# Fitting a nanobody to the loops and helices of HD2

This site on the Metschnikowia homeodomain transcription factor HD2 posed a mixed chemical problem. A loop exposed nonpolar side chains alongside backbone groups available for hydrogen bonding, with charged residues nearby. A nanobody had to cover the greasy part without stranding polar groups away from water. All structures and binding outcomes here were computed, not measured.

Target sequence: MTKPGRSVATDPGLYTYRDLLLATQLLHTLGLITPEQVKSSDRLDELAEEWFTHKSTLLSRRQNQFPLEIAPTGQQLLKLYENMLEDYVPCATTTDLANRFYFLRVGELESRIAEYKTEFHTLLESTD

Starting nanobody: EVQLVESGGGLVQTGGSLRLSCTASGSISSLVGMGWYRQVPGTQYELVAGIYDPDNIRYEDSVKGRFTISRDNAKNTLYLQMNSLKPEDTGMYYCAGQSRRGRNASWGQGTQVTVSS

This is the structural model for those sequences.
């Protein structure tokens, strides 16, 4: 059921794909591509703060779609990253994760567009 | 949820071969991605070989040309053919799979591969 060793901060399942995409994009921008590079970095506290305060994350926080009220620590971000690799196979790198979350996010948006089109056609038919 | 069970591990001499199998409790064709990972205790999991639909196959550099990943939907099984084995290939090998809509992967319990010099 819930995987042992996970907190609210470190469970990828509690975040939107948009938020996970941003986190992995920020890691990628710093050149932190391999799990070893991420684990050995001394910039994770800085990146976690940047993620938490980013305009995209602030939107999620205002909409009650972000699980944290304070920025995660760099160690929590590292654990979140490692859990992403466990949850999203066969990803092996930050690039793999970012690509995966990008296409998952695109799929969500396409599904919502299809639902809106159906709802619109249903409303037009019901006004007869 | 799909359950995955690995088999085919064992002790083999350097230069030998093993074939790992991963059998799924549900339909393997529903999994958009599958892979073999390995771990030496105290280290991170290493992706050894992966298949991501439709036909994206990749290998870790150190196993290219020696290992072959394949999938048999009729037998509901993912395979890893391991040839020209080296001591550095020793580890616990895990099968993992991802459905298109799932937010979590399924992982097997692992099968031990030990390559003696």
């Amino acid at each position: 059921m819930t995987k042992p060793g996970r907190s609210v901060a470190t469970d990828p399942g509690l975040y939107t794909y948009r938020d996970l995409l941003l986190a992995t994009q920020l890691l990628h921008t710093l050149g932190l591509i391999t799990p070893e590079q991420v684990k050995s970095s001394d910039r994770l506290d800085e990146l976690a703060e940047e993620w938490f305060t980013h305009k995209s994350t602030l939107l999620s926080r205002r909409q009650n779609q972000f699980p944290l009220e304070i920025a995660p620590t760099g160690q929590q971000l590292l654990k979140l990253y490692e859990n992403m690799l466990e949850d999203y196979v066969p990803c092996a790198t930050t690039t793999d994760l970012a690509n995966r979350f990008y296409f998952l996010r695109v799929g969500e948006l396409e599904s919502r567009i299809a639902e809106y089109k159906t709802e619109f056609h249903t409303l037009l038919e019901s006004t007869d | 949820e799909v359950q995955l069970v690995e088999s085919g591990g064992g002790l083999v001499q350097t230069g030998g071969s093993l074939r790992l199998s991963c059998t799924a409790s549900g339909s393997i064709s529903s999994l958009v991605g599958m892979g073999w990972y390995r771990q030496v205790p105290g280290t991170q999991y290493e992706l050894v070989a992966g298949i991501y639909d439709p036909d994206n196959i990749r290998y870790e550099d150190s196993v290219k040309g020696r290992f072959t990943i394949s999938r048999d939907n009729a037998k509901n099984t993912l395979y890893l053919q391991m040839n020209s084995l080296k001591p550095e290939d020793t580890g616990m090998y895990y099968c993992a799979g991802q459905s298109r809509r799932g937010r979590n992967a399924s992982w097997g319990q692992g099968t031990q591969v030990t390559v003696s010099s």

Numbering is sequential along each chain and follows no antibody scheme. At the start, binder Y37, A96, Q98, A105 and W107 surrounded target V89, while binder L47 and Y52 covered target P90. Binder R58 paired with target D96, and binder R103 reached target Y17. Each variant carried substitutions in the parent sequence, the best nanobody at that point.

## 1. I51N+G97L+R100G

I51 in CDR2 grazed target P90. In CDR3, G97 grazed target V89, and the binder's R100 had no steady partner. The variant was a far poorer predicted binder and was dropped. It could not be placed reliably, and those faint contacts did not explain why.

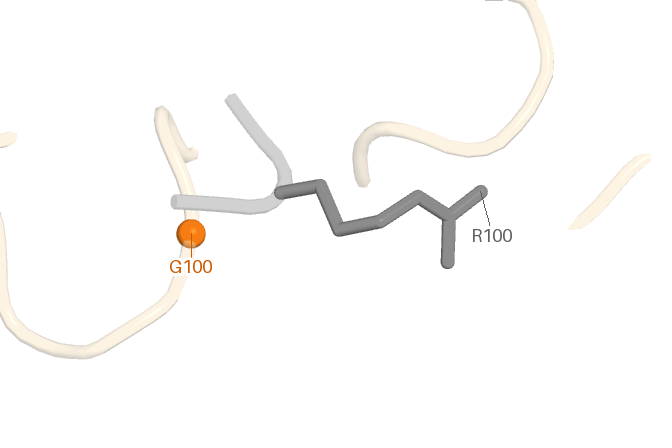
Binder R100G overlaid on the parent pose, old side chain gray and new orange, with no target residue (otherwise blue) near enough to draw. These views use one predicted model apiece and draw its polar contacts as dashes; the text goes by what most predictions agree on, which may be fewer bonds.

## 2. A96D+G102Q+R103Y

In CDR3, A96 lay against target V89 and G102 brushed target Y17. R103 rested on that tyrosine, hydrogen-bonding to it and to the target backbone at P12 and Y15. This was a much poorer predicted binder, with no dependable pose. Burying a carboxylate beside valine or losing arginine's bonds could have been responsible.

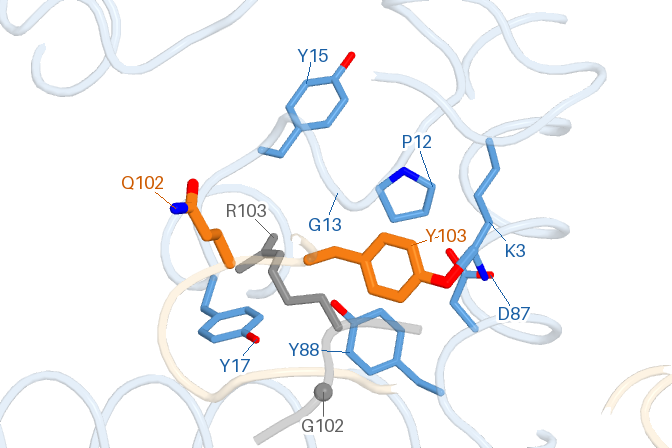
R103Y+G102Q with target P12, Y15, Y17 and Y88.

## 3. Y52D+Q98Y

Y52 in CDR2 covered target P90 and R100, while Q98 touched target V89 and bonded to its backbone. Replacing both gave a far poorer predicted binder. Its position was uncertain, but aspartate probably suited the proline poorly, and tyrosine may have crowded the loop.

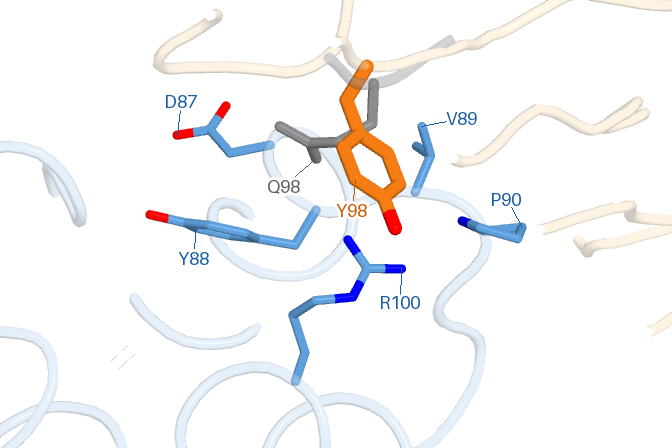
Q98Y overlaid on the parent pose, near target V89, P90 and R100.

## 4. M34L+A96V+G97R

M34 in CDR1 skimmed target P90, A96 sat against target V89, and G97 only brushed it. The result was a much poorer predicted binder without a reliable pose. Larger side chains at 96 and 97 may have lacked room.

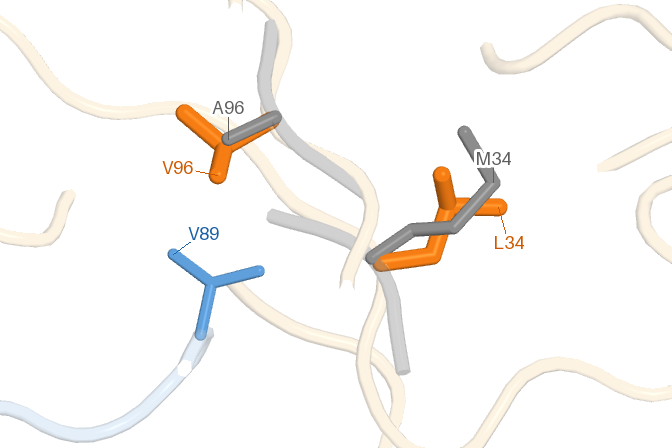
A96V+M34L overlaid on the parent pose, with target V89.

## 5. G33L+Y52R+R103I

G33 in CDR1 lightly touched target V89 and P90, Y52 covered target P90 and R100, and R103 held the target's Y17 region. This combination was a far poorer predicted binder, and its interface was unresolved. Isoleucine could not supply arginine's side-chain hydrogen bonds, and the new R52 may have repelled target R100.

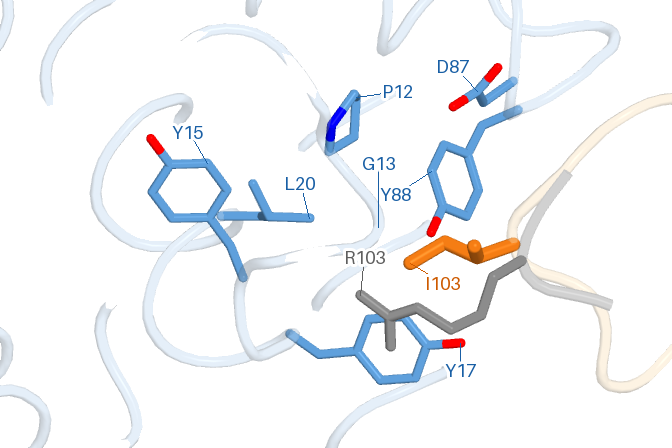
R103I overlaid on the parent pose, near target P12, Y15 and Y17.

## 6. G97H+R103K+N104D

G97 and N104 grazed target V89 and D87, respectively, while R103 bonded to target P12, Y15 and Y17. A much poorer predicted binder resulted, with no trustworthy placement. Lysine kept the charge but perhaps missed arginine's bonding geometry, and aspartate may have repelled target D87.

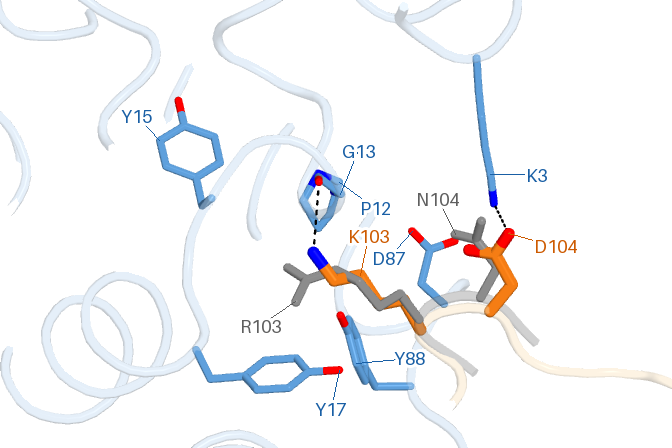
R103K+N104D with target K3, Y15, Y17 and D87.

## 7. Q98H+A105H

Q98 bonded to the target backbone at V89. A105, also in CDR3, lay against target D87 and V89 and paired its backbone with that of D87. The double histidine was a far poorer predicted binder, leaving the starting sequence as parent. No convincing pose emerged; the rings may have obstructed this close approach.

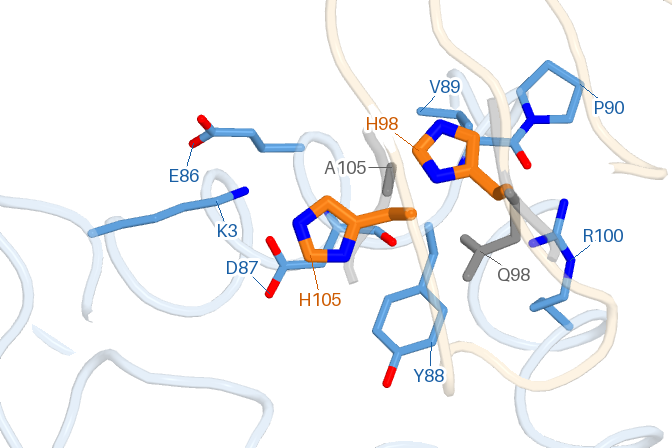
Q98H+A105H overlaid on the parent pose, along target E86 to P90.

## 8. Q98N+S99A

Q98 touched target V89 and bonded to its backbone, whereas S99 had no consistent contact. This variant was a better predicted binder and became the parent sequence. N98 kept both interactions and added a hydrogen bond to target R100, while A99 remained unengaged. Binder Y37 lost its bond to the target's C91 backbone, and binder L47 left target A92. The shorter amide plausibly fitted better, although neither substitution was tested alone.

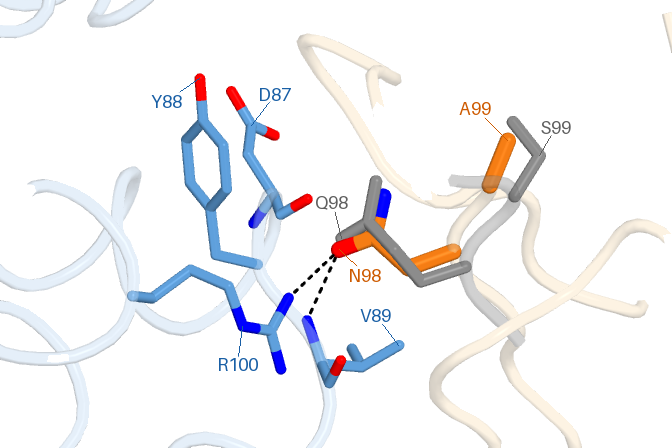
Q98N+S99A with target D87, Y88, V89 and R100.

## 9. N98Y+R100H+R101I

N98 linked target V89 and R100. Further along CDR3, the binder's own R100 brushed target L104, and R101 hydrogen-bonded to target S111. These substitutions made a much poorer predicted binder that could not be positioned confidently. As with Q98Y, tyrosine may have been too bulky, and isoleucine offered target S111 no side-chain bond.

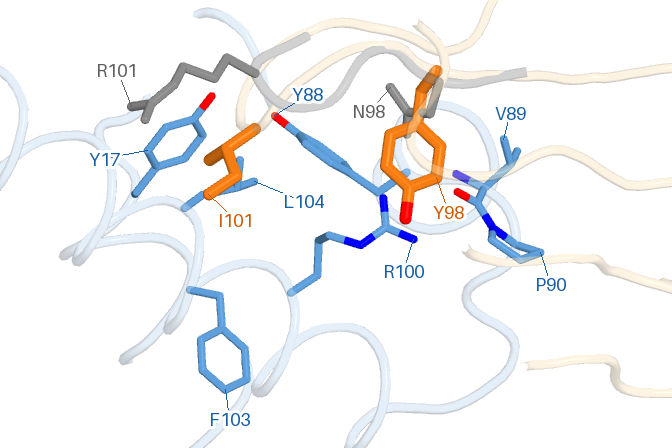
N98Y+R101I overlaid on the parent pose, near target V89, R100 and L104.

## 10. I51L+R101I

I51 made glancing contact with target P90, and R101 bonded to target S111. The pair proved a far poorer predicted binder. L51 still grazed the proline, but I101 had no stable contact. The lost hydrogen bond was the likelier cause, though leucine could have disturbed the nanobody's own packing.

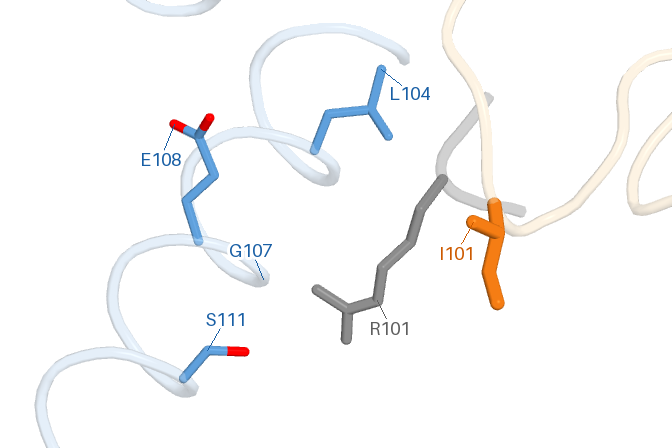
R101I with target L104, G107, E108 and S111.

## 11. G33N+A96S

G33 skimmed target V89 and P90, and A96 rested on that valine. The variant was a much poorer predicted binder, with uncertain geometry. A serine hydroxyl may have been costly to bury against a nonpolar side chain.

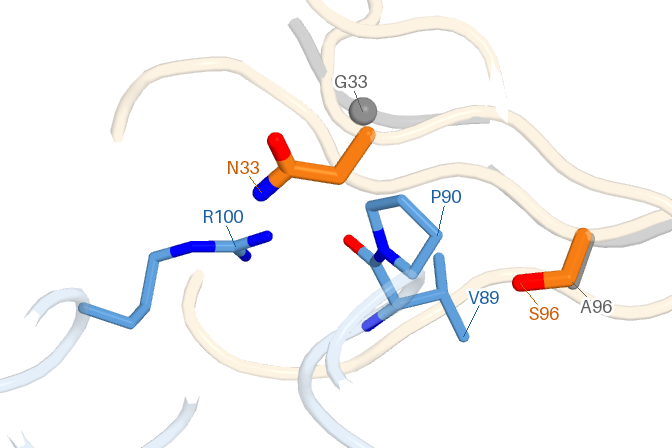
G33N+A96S overlaid on the parent pose, with target V89, P90 and R100.

## 12. R58Y+G102T

R58 in CDR2 formed a salt bridge with target D96, while G102 brushed target Y17 and Y88. Changing them produced a far poorer predicted binder. There was no reliable pose to inspect, but removing the aspartate's charged partner was a plausible cost.

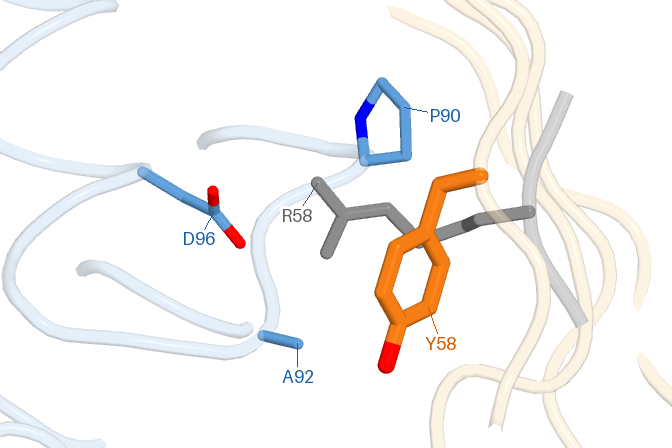
R58Y with target P90, A92 and D96.

## 13. Y52N+N104G

Y52 lay across target P90 and R100, and N104 now leaned on target K3. This was a much poorer predicted binder, lacking a credible placement. Both substitutions shrank side chains, probably sacrificing useful packing.

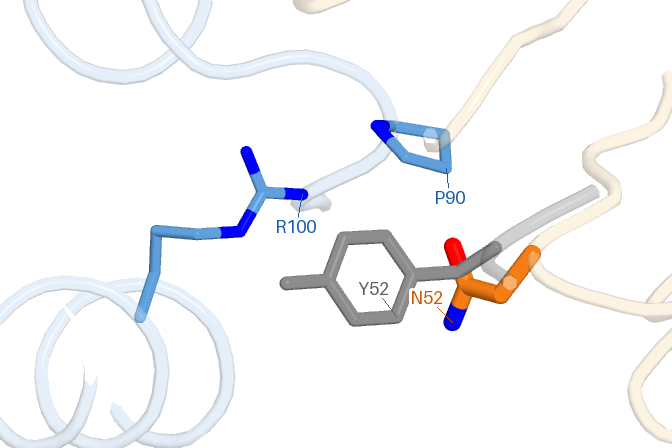
Y52N overlaid on the parent pose, with target P90 and R100.

## 14. Y52R+R100W+R103M

Y52 covered target P90 and R100, binder R100 grazed target L104, and R103 touched target Y17 while bonding to the target's Y15 backbone. The outcome was a far poorer predicted binder with an unresolved interface. Methionine's inability to replace that bond, or like charges meeting at position 52, could have contributed.

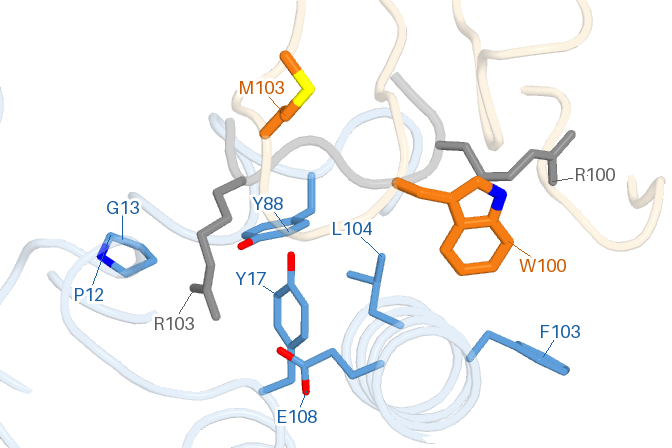
Binder R103M+R100W with target P12, Y17, F103 and L104.

## 15. M34L+G102Y+N104W

M34 skimmed target P90, G102 brushed target Y17 and Y88, and N104 rested on target K3. The variant was a much poorer predicted binder, so variant 8 remained the parent sequence. No firm pose emerged; two large aromatics may have crowded CDR3.

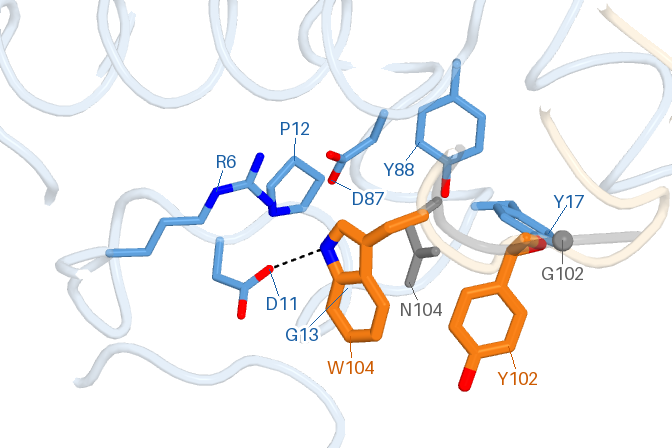
N104W+G102Y with target R6, D11, Y17 and D87.

## 16. G33N+Y52M

G33 only just reached target V89 and P90, while Y52 covered target P90 and R100. Together the substitutions gave a better predicted binder, and both were kept. N33 now lay against target P90 and R100, and M52 retained the proline contact. Binder L47 regained target A92, although N98 lost its packing and backbone bond with target V89.

The pair seemed to share tyrosine's former job, with methionine preserving nonpolar cover. G33N had also appeared in variant 11, suggesting that A96S was the liability there or that N33 needed the change at 52.

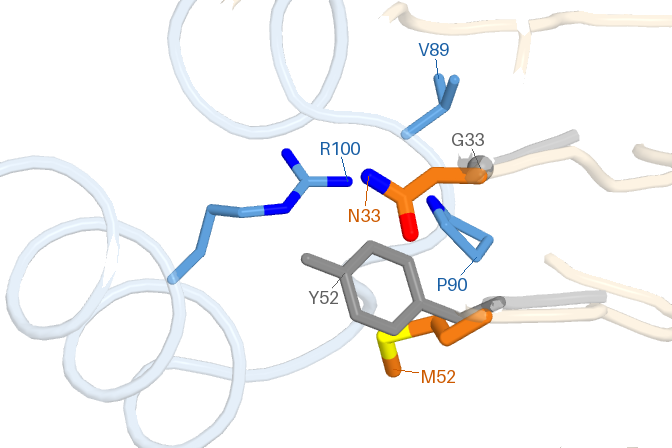
G33N+Y52M with target V89, P90 and R100.

## 17. P54N+G102Q+N104R

P54 in CDR2 had no steady partner, G102 grazed target Y17 and Y88, and N104 hydrogen-bonded to target K3. This variant was a better predicted binder and replaced its parent. R104 lay against target K3 and D87 and formed a salt bridge with target D11, despite the like charge of target R6 nearby. N54 stayed unengaged, and Q102 merely brushed target Y88.

Binder N98 recovered its bond to the target's V89 backbone, the binder's R103 backbone bonded to target Y88, and framework Q44 lost a bond to target E82. The salt bridge was the most plausible benefit, though N104R was never isolated.

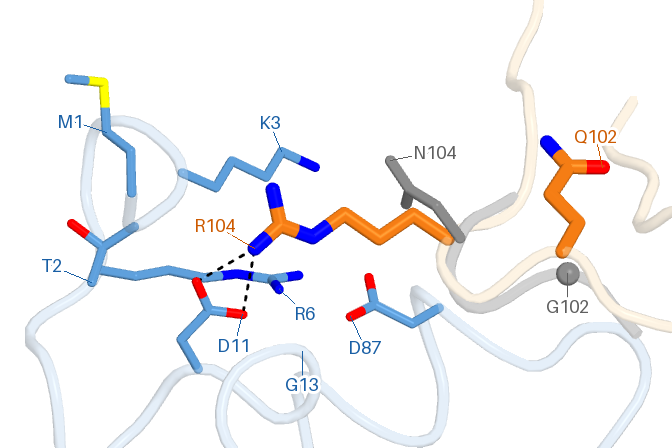
N104R+G102Q with target K3, R6, D11 and D87.

## The resulting design and the target's preferences

Variant 17 was the best overall, a far better predicted binder than the start, carrying G33N+Y52M+P54N+Q98N+S99A+G102Q+N104R.

Final nanobody: EVQLVESGGGLVQTGGSLRLSCTASGSISSLVNMGWYRQVPGTQYELVAGIMDNDNIRYEDSVKGRFTISRDNAKNTLYLQMNSLKPEDTGMYYCAGNARRQRRASWGQGTQVTVSS

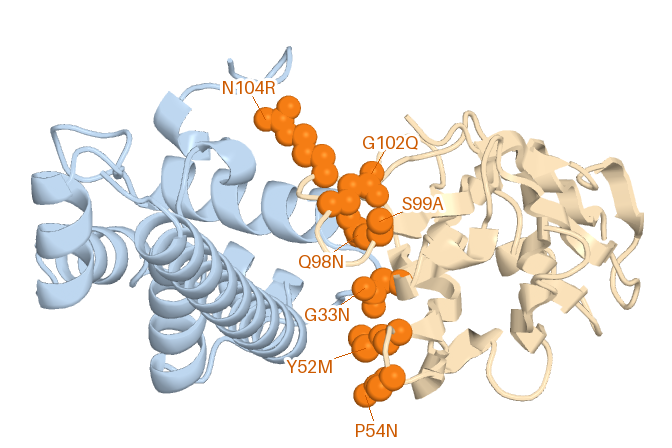
The final complex, target pale blue and binder pale orange, with side chains that differ from the start as orange spheres.

The predictions favored a snug, largely nonpolar center. Binder Y37, W107 and small alanines at 96 and 105 enclosed target V89, while L47 and M52 covered target P90. Compact amides served the adjacent polar groups, with N33 bonding to target R100 and N98 to the target backbone at D87 and V89. Around this center they favored binder arginines: R58 for target D96, R101 for target G107 and S111, R103 for target Y15 and Y17, and R104 for target D11.

Because substitutions always came in groups, the warnings remained inferences. The predictions argued against bulk or polarity at binder position 96, large residues at 97, rings at 98 or 105, charged or small polar residues at 52, and giving up the arginines at 58, 101 and 103.